The target is a nucleotidyltransferase from Cyanobacteriota.

Target sequence: MSSRTWKLRVRDILIAIESIRQRTSGLTYEAFSKNETLVDSILYKYVVIGEAARQIPEEIQKLAPDVPWRLMNDIRNVIAHEYFQVRLDIVWQGIHEELPLLVEPLQHLLESEAED

Starting nanobody, numbered sequentially like the target: EVQLQASGGGLVQAGGSLRLSCAASGRLSRFRADAWFRQAPGKEREFVTAIAWRGGYTSYTDSVKGRFTISRDNAKNTVYLEMNSLKPEDTAVYYCATGQSFFGLSVDPENYYYYWGQGTQVTVSS

A model of the two together, with the target as the first chain:
């Protein structure tokens, strides 16, 4: 069965990253950390990223080896395990230092002619 | 592929200090995290500390907080463990490992660290 569903999943990741950027744009860490509803919505977007990544075939994941696929595949379990001990300063750093780095390799992956 | 070489172990008296080094070579991820684990005789290997290369976030197991410090030297591609106020229970083989950090959230150690050094012995005598 041939499918292009993995490209849809990559787009789902990119949309979630952009949503996180939009929701945190212009905020200070203090404003972010005191907004429980915002924090919860960001963590949900991370779950969406992890679920989408899990649906991308390993053969496709290997075409973007710089992307942390193994951790992304487990992101729901990571967040659930750490939810009550989540360090918001680290989440804030991840939003600004790590998430943007996913964009270029994922966009490049969408442009690939990899078998579906 | 990443290759890791740990060094700097030795014999030291309780209360003393040691500095461990872990030199990395090979292909380095932008999402790299480096960690130190240790294994005492007859015990399971346990997490000690980790550092994410992006953002500089660090994590420590409770028993070493305030005594151990992880750091990195980007120019040498090397991670260090400064161990102060050493105790006999710190006696172990210390392993460095590298893997991927995302948020620095996971410290469940062995599932997210893909490459391991050979270890260096630290012995703390009373």
């Amino acid at each position: 069965m041939s499918s292009r569903t993995w490209k849809l999943r990559v787009r789902d990741i990119l949309i979630a990253i952009e949503s996180i950027r939009q929701r945190t744009s212009g905020l200070t860490y203090e404003a972010f950390s005191k907004n429980e509803t915002l924090v919860d919505s960001i963590l949900y977007k991370y779950v969406v990223i992890g679920e989408a990544a899990r649906q991308i075939p390993e053969e496709i994941q290997k075409l973007a080896p710089d992307v942390p696929w193994r951790l992304m595949n487990d992101i729901r379990n990571v967040i659930a395990h750490e939810y009550f001990q989540v360090r918001l300063d680290i989440v804030w750093q991840g939003i600004h230092e790590e998430l943007p780095l996913l964009v270029e390799p994922l966009q490049h992956l969408l442009e690939s002619e990899a078998e579906d | 592929e990443v290759q890791l070489q740990a060094s700097g172990g030795g014999l030291v008296q309780a209360g003393g200090s040691l500095r461990l080094s872990c030199a990395a070579s090979g292909r380095l991820s932008r999402f790299r995290a480096d960690a130190w684990f240790r294994q005492a005789p007859g015990k399971e290997r346990e997490f000690v500390t980790a550092i994410a290369w992006r953002g500089g976030y660090t994590s420590y197991t409770d028993s070493v907080k305030g005594r151990f410090t992880i750091s990195r030297d980007n120019a040498k591609n090397t991670v260090y463990l400064e161990m102060n106020s050493l105790k006999p229970e710190d006696t172990a083989v210390y392993y460095c490992a590298t893997g991927q950090s995302f948020f620095g959230l996971s410290v469940d150690p062995e599932n997210y660290y893909y490459y391991w050094g050979q270890g260096t012995q630290v012995t703390v005598s009373s």

All structures and binding effects here are computed estimates that would need confirming at the bench.

## Variant 1: G55->S + Y57->M

Once G55->S + Y57->M was introduced, the predicted interaction with the target weakened, and the starting sequence remained the working design. Both positions are in the binder's CDR2. Y57 had rested against the target's I90, while G55 only grazed Q93 and E97. The variant could not be placed reliably on the target, so its contacts are unknown. Flexible methionine may have covered I90 less well than a flat ring, but the serine could also have been responsible.

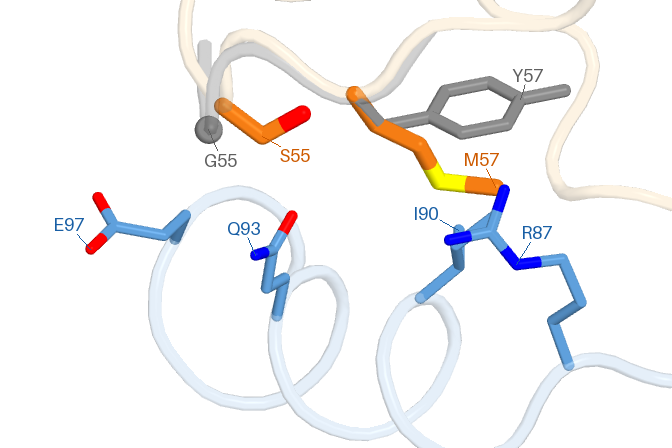
Y57->M and G55->S laid onto the earlier design's pose near the target's I90, Q93 and E97, with old side chains in gray, new ones in orange and target residues in blue. These views use one predicted model apiece and draw its polar contacts as dashes; the text counts only contacts that most of the models share.

## Variant 2: F103->L

Taken on its own, F103->L appeared to favor binding in the prediction, and it entered the working design. In CDR3, F103 had sat against the target's Y46 and G94 while its backbone hydrogen-bonded to E98. Leucine kept all of this and also reached I75. A smaller, branched side chain probably fitted this hydrophobic spot among the target's helices better than a rigid ring.

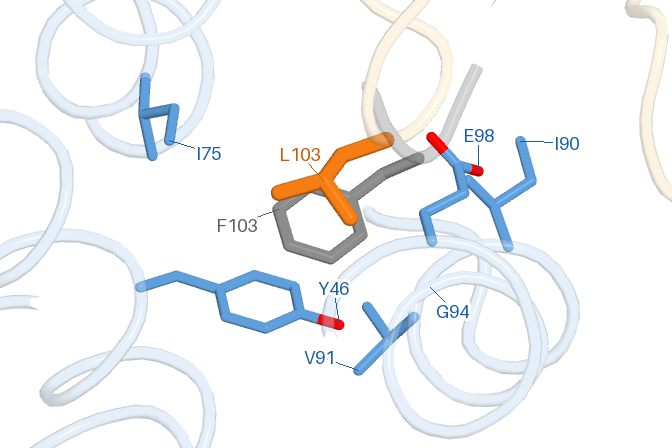
F103->L with the target's Y46, I75, G94 and E98.

## Variant 3: S29->F + G55->T + N111->D

For the S29->F + G55->T + N111->D variant, the modelled interface bound better, and all three changes were carried forward. G55 had just brushed the target's Q93, whereas threonine settled against Q93 and E98. Position 29 in CDR1 made no lasting contact with either side chain. In CDR3, D111 kept the asparagine's backbone hydrogen bond to the target's R70.

Elsewhere, the binder's R30 came to lie against the target's D66, and its Y114 lost touch with R70. The added surface of T55 is a plausible source of the gain, though no change was tested alone.

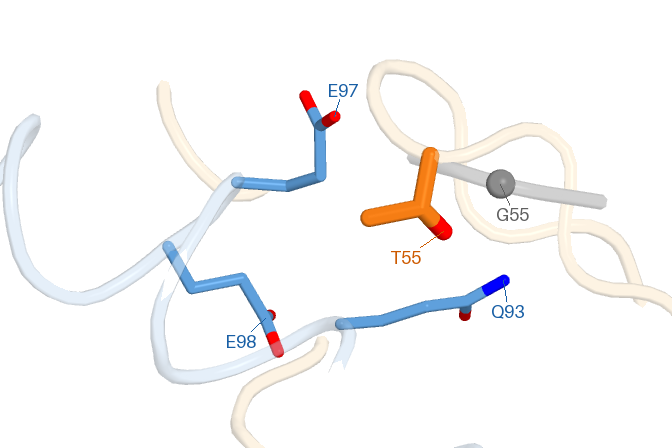
G55->T beside the target's Q93, E97 and E98.

## Variant 4: F102->L + L103->I

F102->L + L103->I left the nanobody a much weaker predicted binder, and the pair was dropped. The binder's F102 had been the center of the interface, surrounded by the target's P68, L71, M72, I75, E98, L99 and L102. No dependable pose emerged to show what replaced those contacts. Leucine may have underfilled that pocket. Isoleucine, which branches closer to the backbone, may also have disturbed position 103's fit against Y46 and I75.

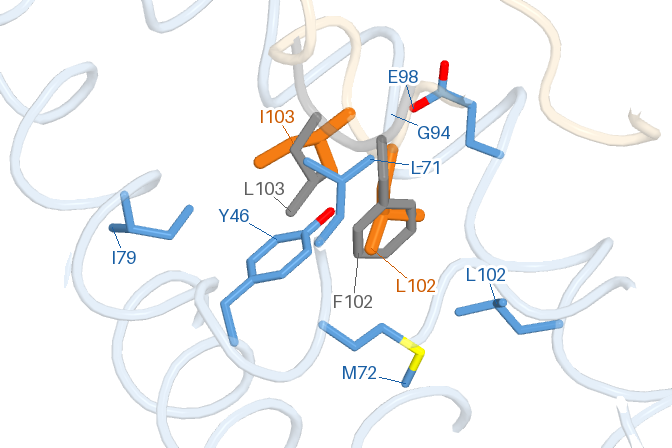
F102->L and L103->I among the target's Y46, L71, M72, E98 and L102.

## Variant 5: R30->F + L103->I

If tested, R30->F + L103->I would be expected to fall far behind the working design, so neither change was kept. The binder's R30 had formed salt bridges with the target's D66 and E104, which phenylalanine cannot do. The model found no convincing placement for this variant. L103->I had now appeared in two large setbacks, which cast suspicion on it, but each time another change could have done the damage.

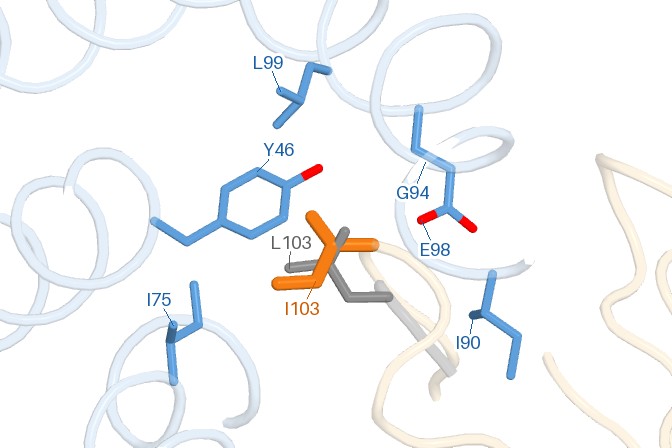
L103->I near the target's Y46, I75, G94 and E98.

## Variant 6: R30->S + F31->N + L103->F

The computed binding outlook for R30->S + F31->N + L103->F was strongly negative, and the working design stood. In CDR1, F31 had covered the target's P68, E98, L101 and L102, a largely hydrophobic patch that seems a poor home for asparagine. Serine removed the charge behind R30's salt bridges, and L103->F undid an earlier gain. The pose was too uncertain to interpret, but the starting design had docked with F103, so the CDR1 changes probably contributed.

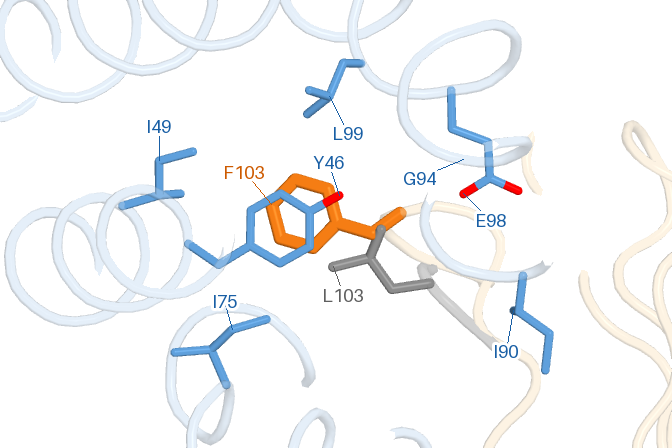
L103->F near the target's Y46, I75, G94 and E98.

## Variant 7: F102->S + L103->F + Y112->D

Once F102->S + L103->F + Y112->D was introduced, the predicted interaction weakened sharply, and the variant was discarded. With no trustworthy pose, any explanation is inference. Small, polar serine could hardly fill the pocket that had held the binder's F102. Further along CDR3, Y112 had leaned on the target's L71 and hydrogen-bonded to D74, so aspartate both removed a ring and risked putting like charges together. The return to F103 probably added to the cost.

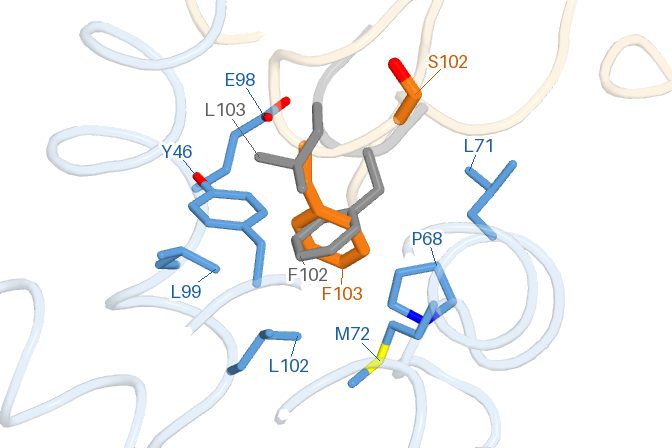
L103->F and F102->S with the target's Y46, P68, L71, M72, L99 and L102.

## Variant 8: R54->G + S101->G

Taken as a pair, R54->G + S101->G appeared to strongly disfavor binding in the model and was set aside. The binder's R54, in CDR2, had lain against the target's L101, while S101 in CDR3 only skimmed L71 and E98. This variant also lacked a reliable pose. Removing arginine took away a contact and a positive charge near an acidic stretch of the target. Two new glycines may also have loosened the loops, one of them right beside the binder's F102.

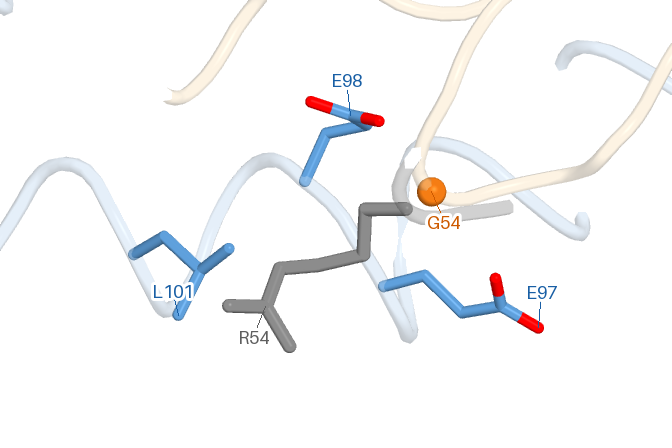
R54->G near the target's E97, E98 and L101.

## Variant 9: F31->L + G56->S

For the F31->L + G56->S variant, the interface was predicted to bind better, and this became the working design. The binder's L31 still met the target's P68, E98 and L101 but no longer reached L102. Position 56 had no consistent contact before or after.

The gains appeared in CDR3, where Q100 formed hydrogen bonds to the backbone of the target's P65 and D66, and F102 reached Y46. Meanwhile, the binder's R30 let go of D66. A smaller hydrophobic residue at 31 may have let CDR3 settle more snugly, although a contribution from S56 cannot be excluded.

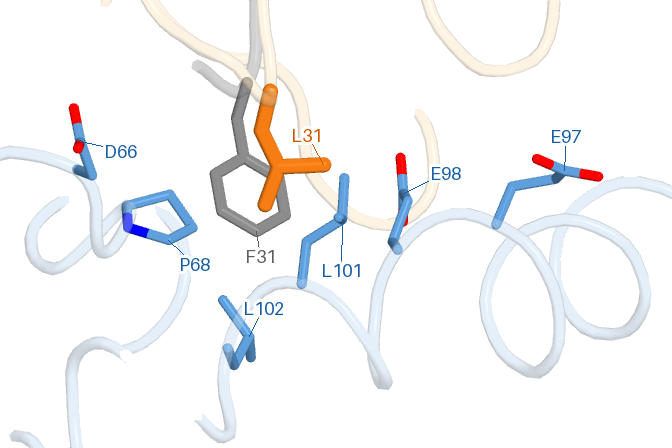
F31->L with the target's D66, P68, E98, L101 and L102.

## Variant 10: L31->F + S101->Y + Y112->S

L31->F + S101->Y + Y112->S made for a far weaker binder in the prediction, and the working design was unchanged. Unlike the binder's Y112, which had touched the target's R70 and L71 and hydrogen-bonded to D74, serine held on to nothing. The new Y101 pressed against the target's E98 and hydrogen-bonded to it.

F31 regained the target's L102, and the binder's R30 returned to D66 and touched P105. However, Q100 lost its hydrogen bonds to the target's backbone, and F102 lost Y46. Removing Y112 and reversing the previous rearrangement seem the likeliest costs.

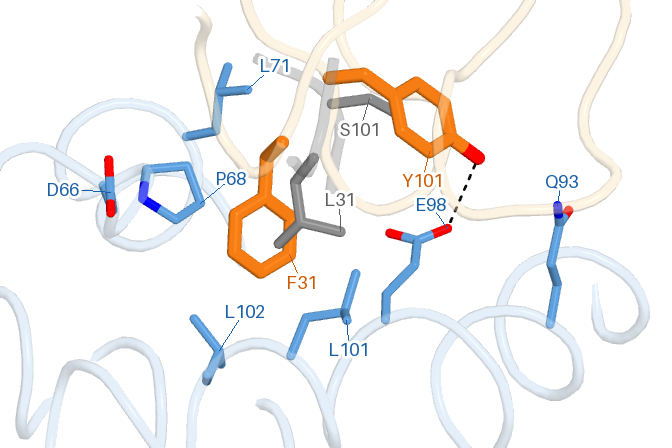
L31->F and S101->Y with the target's P68, L71, E98, L101 and L102.

## Variant 11: D111->G

If tested, D111->G would be expected to come out about level with the working design, which kept its aspartate. Glycine made the same hydrogen bond to the target's R70. That bond uses the binder's backbone, which probably explains why it survived with asparagine, aspartate or no side chain at all.

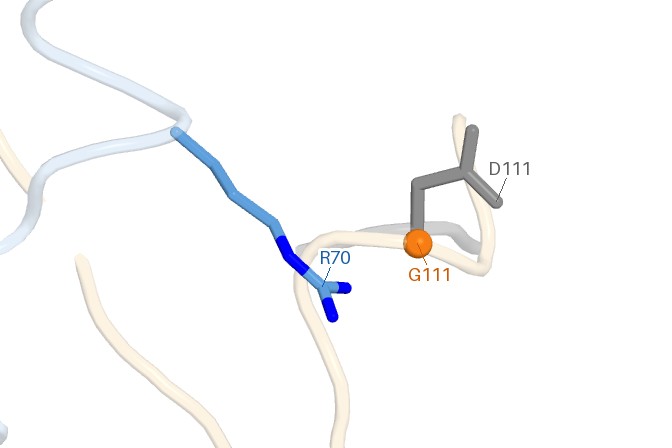
D111->G beside the target's R70.

## Variant 12: S101->Y + P109->D

The predicted binding outlook for S101->Y + P109->D was positive, and both changes joined the working design. The binder's S101 had only brushed the target's P68, L71 and E98, whereas tyrosine lay firmly against E98. The binder's T55 shifted from E98 to E97. Position 109 stayed clear of the target with either residue.

The added ring is the more visible explanation, though replacing proline could have altered the shape of CDR3. The result also suggested that Y101 had not been the main problem in variant 10.

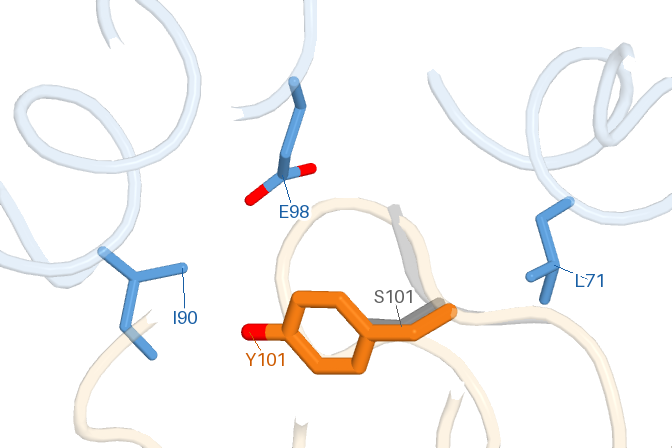
S101->Y near the target's L71, I90 and E98.

## Variant 13: S106->Y

Once S106->Y was introduced, the modelled interaction persisted essentially unaltered, and the change was not adopted. Serine at this CDR3 position had made only glancing contact with the target's L71 and D74. Tyrosine covered both and reached V78, but the binder's neighboring L105 lost contact with the target's I75. The gain and the loss may simply have canceled.

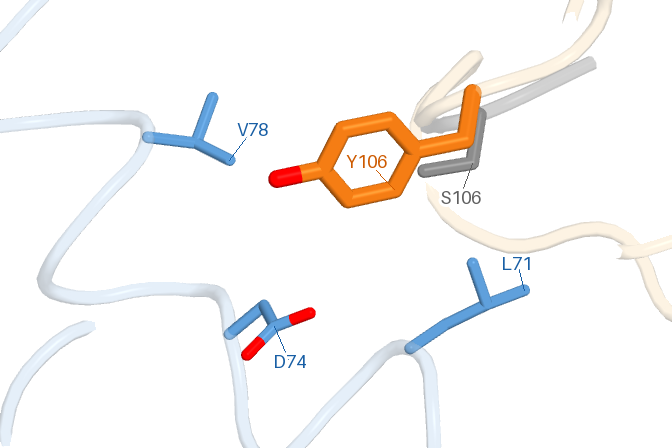
S106->Y with the target's L71, D74 and V78.

## Variant 14: R30->P

Taken on its own, R30->P appeared neutral for predicted binding, so arginine stayed. The binder's R30 had rested on the target's L101 and formed a salt bridge with E104. Proline gave up both and touched D66 instead, while the binder's F102 slipped away from Y46. The salt bridge therefore seemed dispensable, perhaps because water competes for such charges. This also made the lost charge a less convincing explanation for variants 5 and 6.

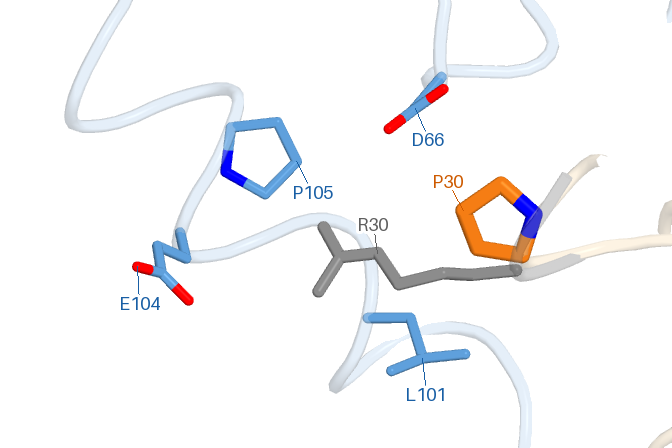
R30->P near the target's D66, L101, E104 and P105.

## Variant 15: R30->K + L103->S + Y112->F

For the R30->K + L103->S + Y112->F variant, the computed interface bound worse, and the changes were dropped. The binder's S103 kept the backbone hydrogen bond to the target's E98 and added another through its side chain, but gave up Y46 and I75. F112 still met the target's R70 and L71 but lacked the hydroxyl to bond with D74. K30 lost the E104 salt bridge and only grazed D66 and L101.

Nearby, the binder's S56 lost a backbone hydrogen bond to the target's Q93, F102 lost the target's L102, and L105 traded V78 for D74. Since position 30 had tolerated proline, the CDR3 changes were the likelier causes.

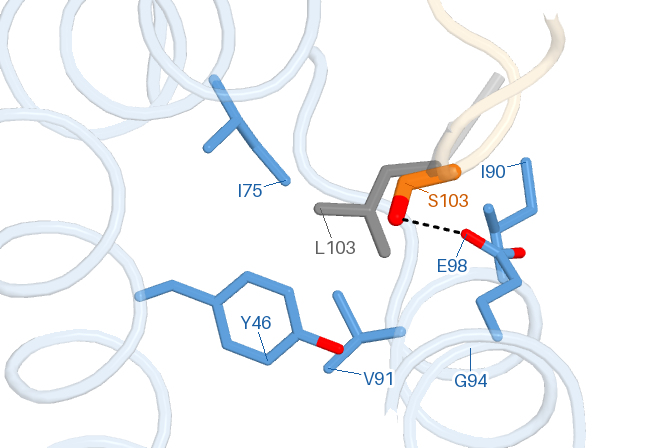
L103->S with the target's Y46, I75, G94 and E98.

## The final design

Variant 12 was the best overall, with a confidently modelled interface and far better predicted binding than the start. It carried S29->F + F31->L + G55->T + G56->S + S101->Y + F103->L + P109->D + N111->D.

Final sequence: EVQLQASGGGLVQAGGSLRLSCAASGRLFRLRADAWFRQAPGKEREFVTAIAWRTSYTSYTDSVKGRFTISRDNAKNTVYLEMNSLKPEDTAVYYCATGQYFLGLSVDDEDYYYYWGQGTQVTVSS

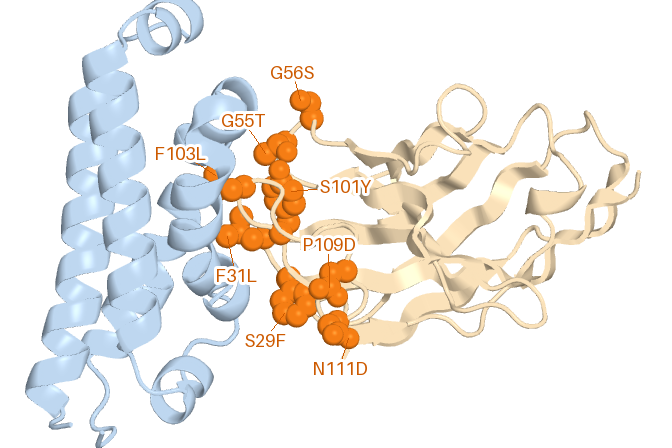
The final complex, with the target in pale blue, the binder in pale orange and side chains that differ from the start as orange spheres.

## What this target wants

The predictions favor a hydrophobic CDR3 core. The binder's F102 filled the pocket lined by the target's P68, L71, M72, I75, L99 and L102, and L105 extended the cover to V78. Leucine suited position 103, meeting Y46 and I75 while its backbone bonded to E98, and it was the only gain traced to a single change. Tyrosine suited position 112, with its ring against R70 and L71 and its hydroxyl available to D74.

Around that core, the models favor a moderately sized hydrophobic residue at binder position 31, Q100 bonding to the backbone of the target's P65 and D66, and Y101 against E98. In the final CDR2, R54 formed a salt bridge with the target's E97, T55 and S56 engaged Q93, and Y57 covered I90. Binder positions 30, 106 and 111 each accepted a very different residue with little predicted effect.

The predictions argue against shrinking the binder's F102, putting isoleucine or serine at 103, making 31 polar, or replacing R54, Y57 or Y112, although each of these was tried only alongside other changes.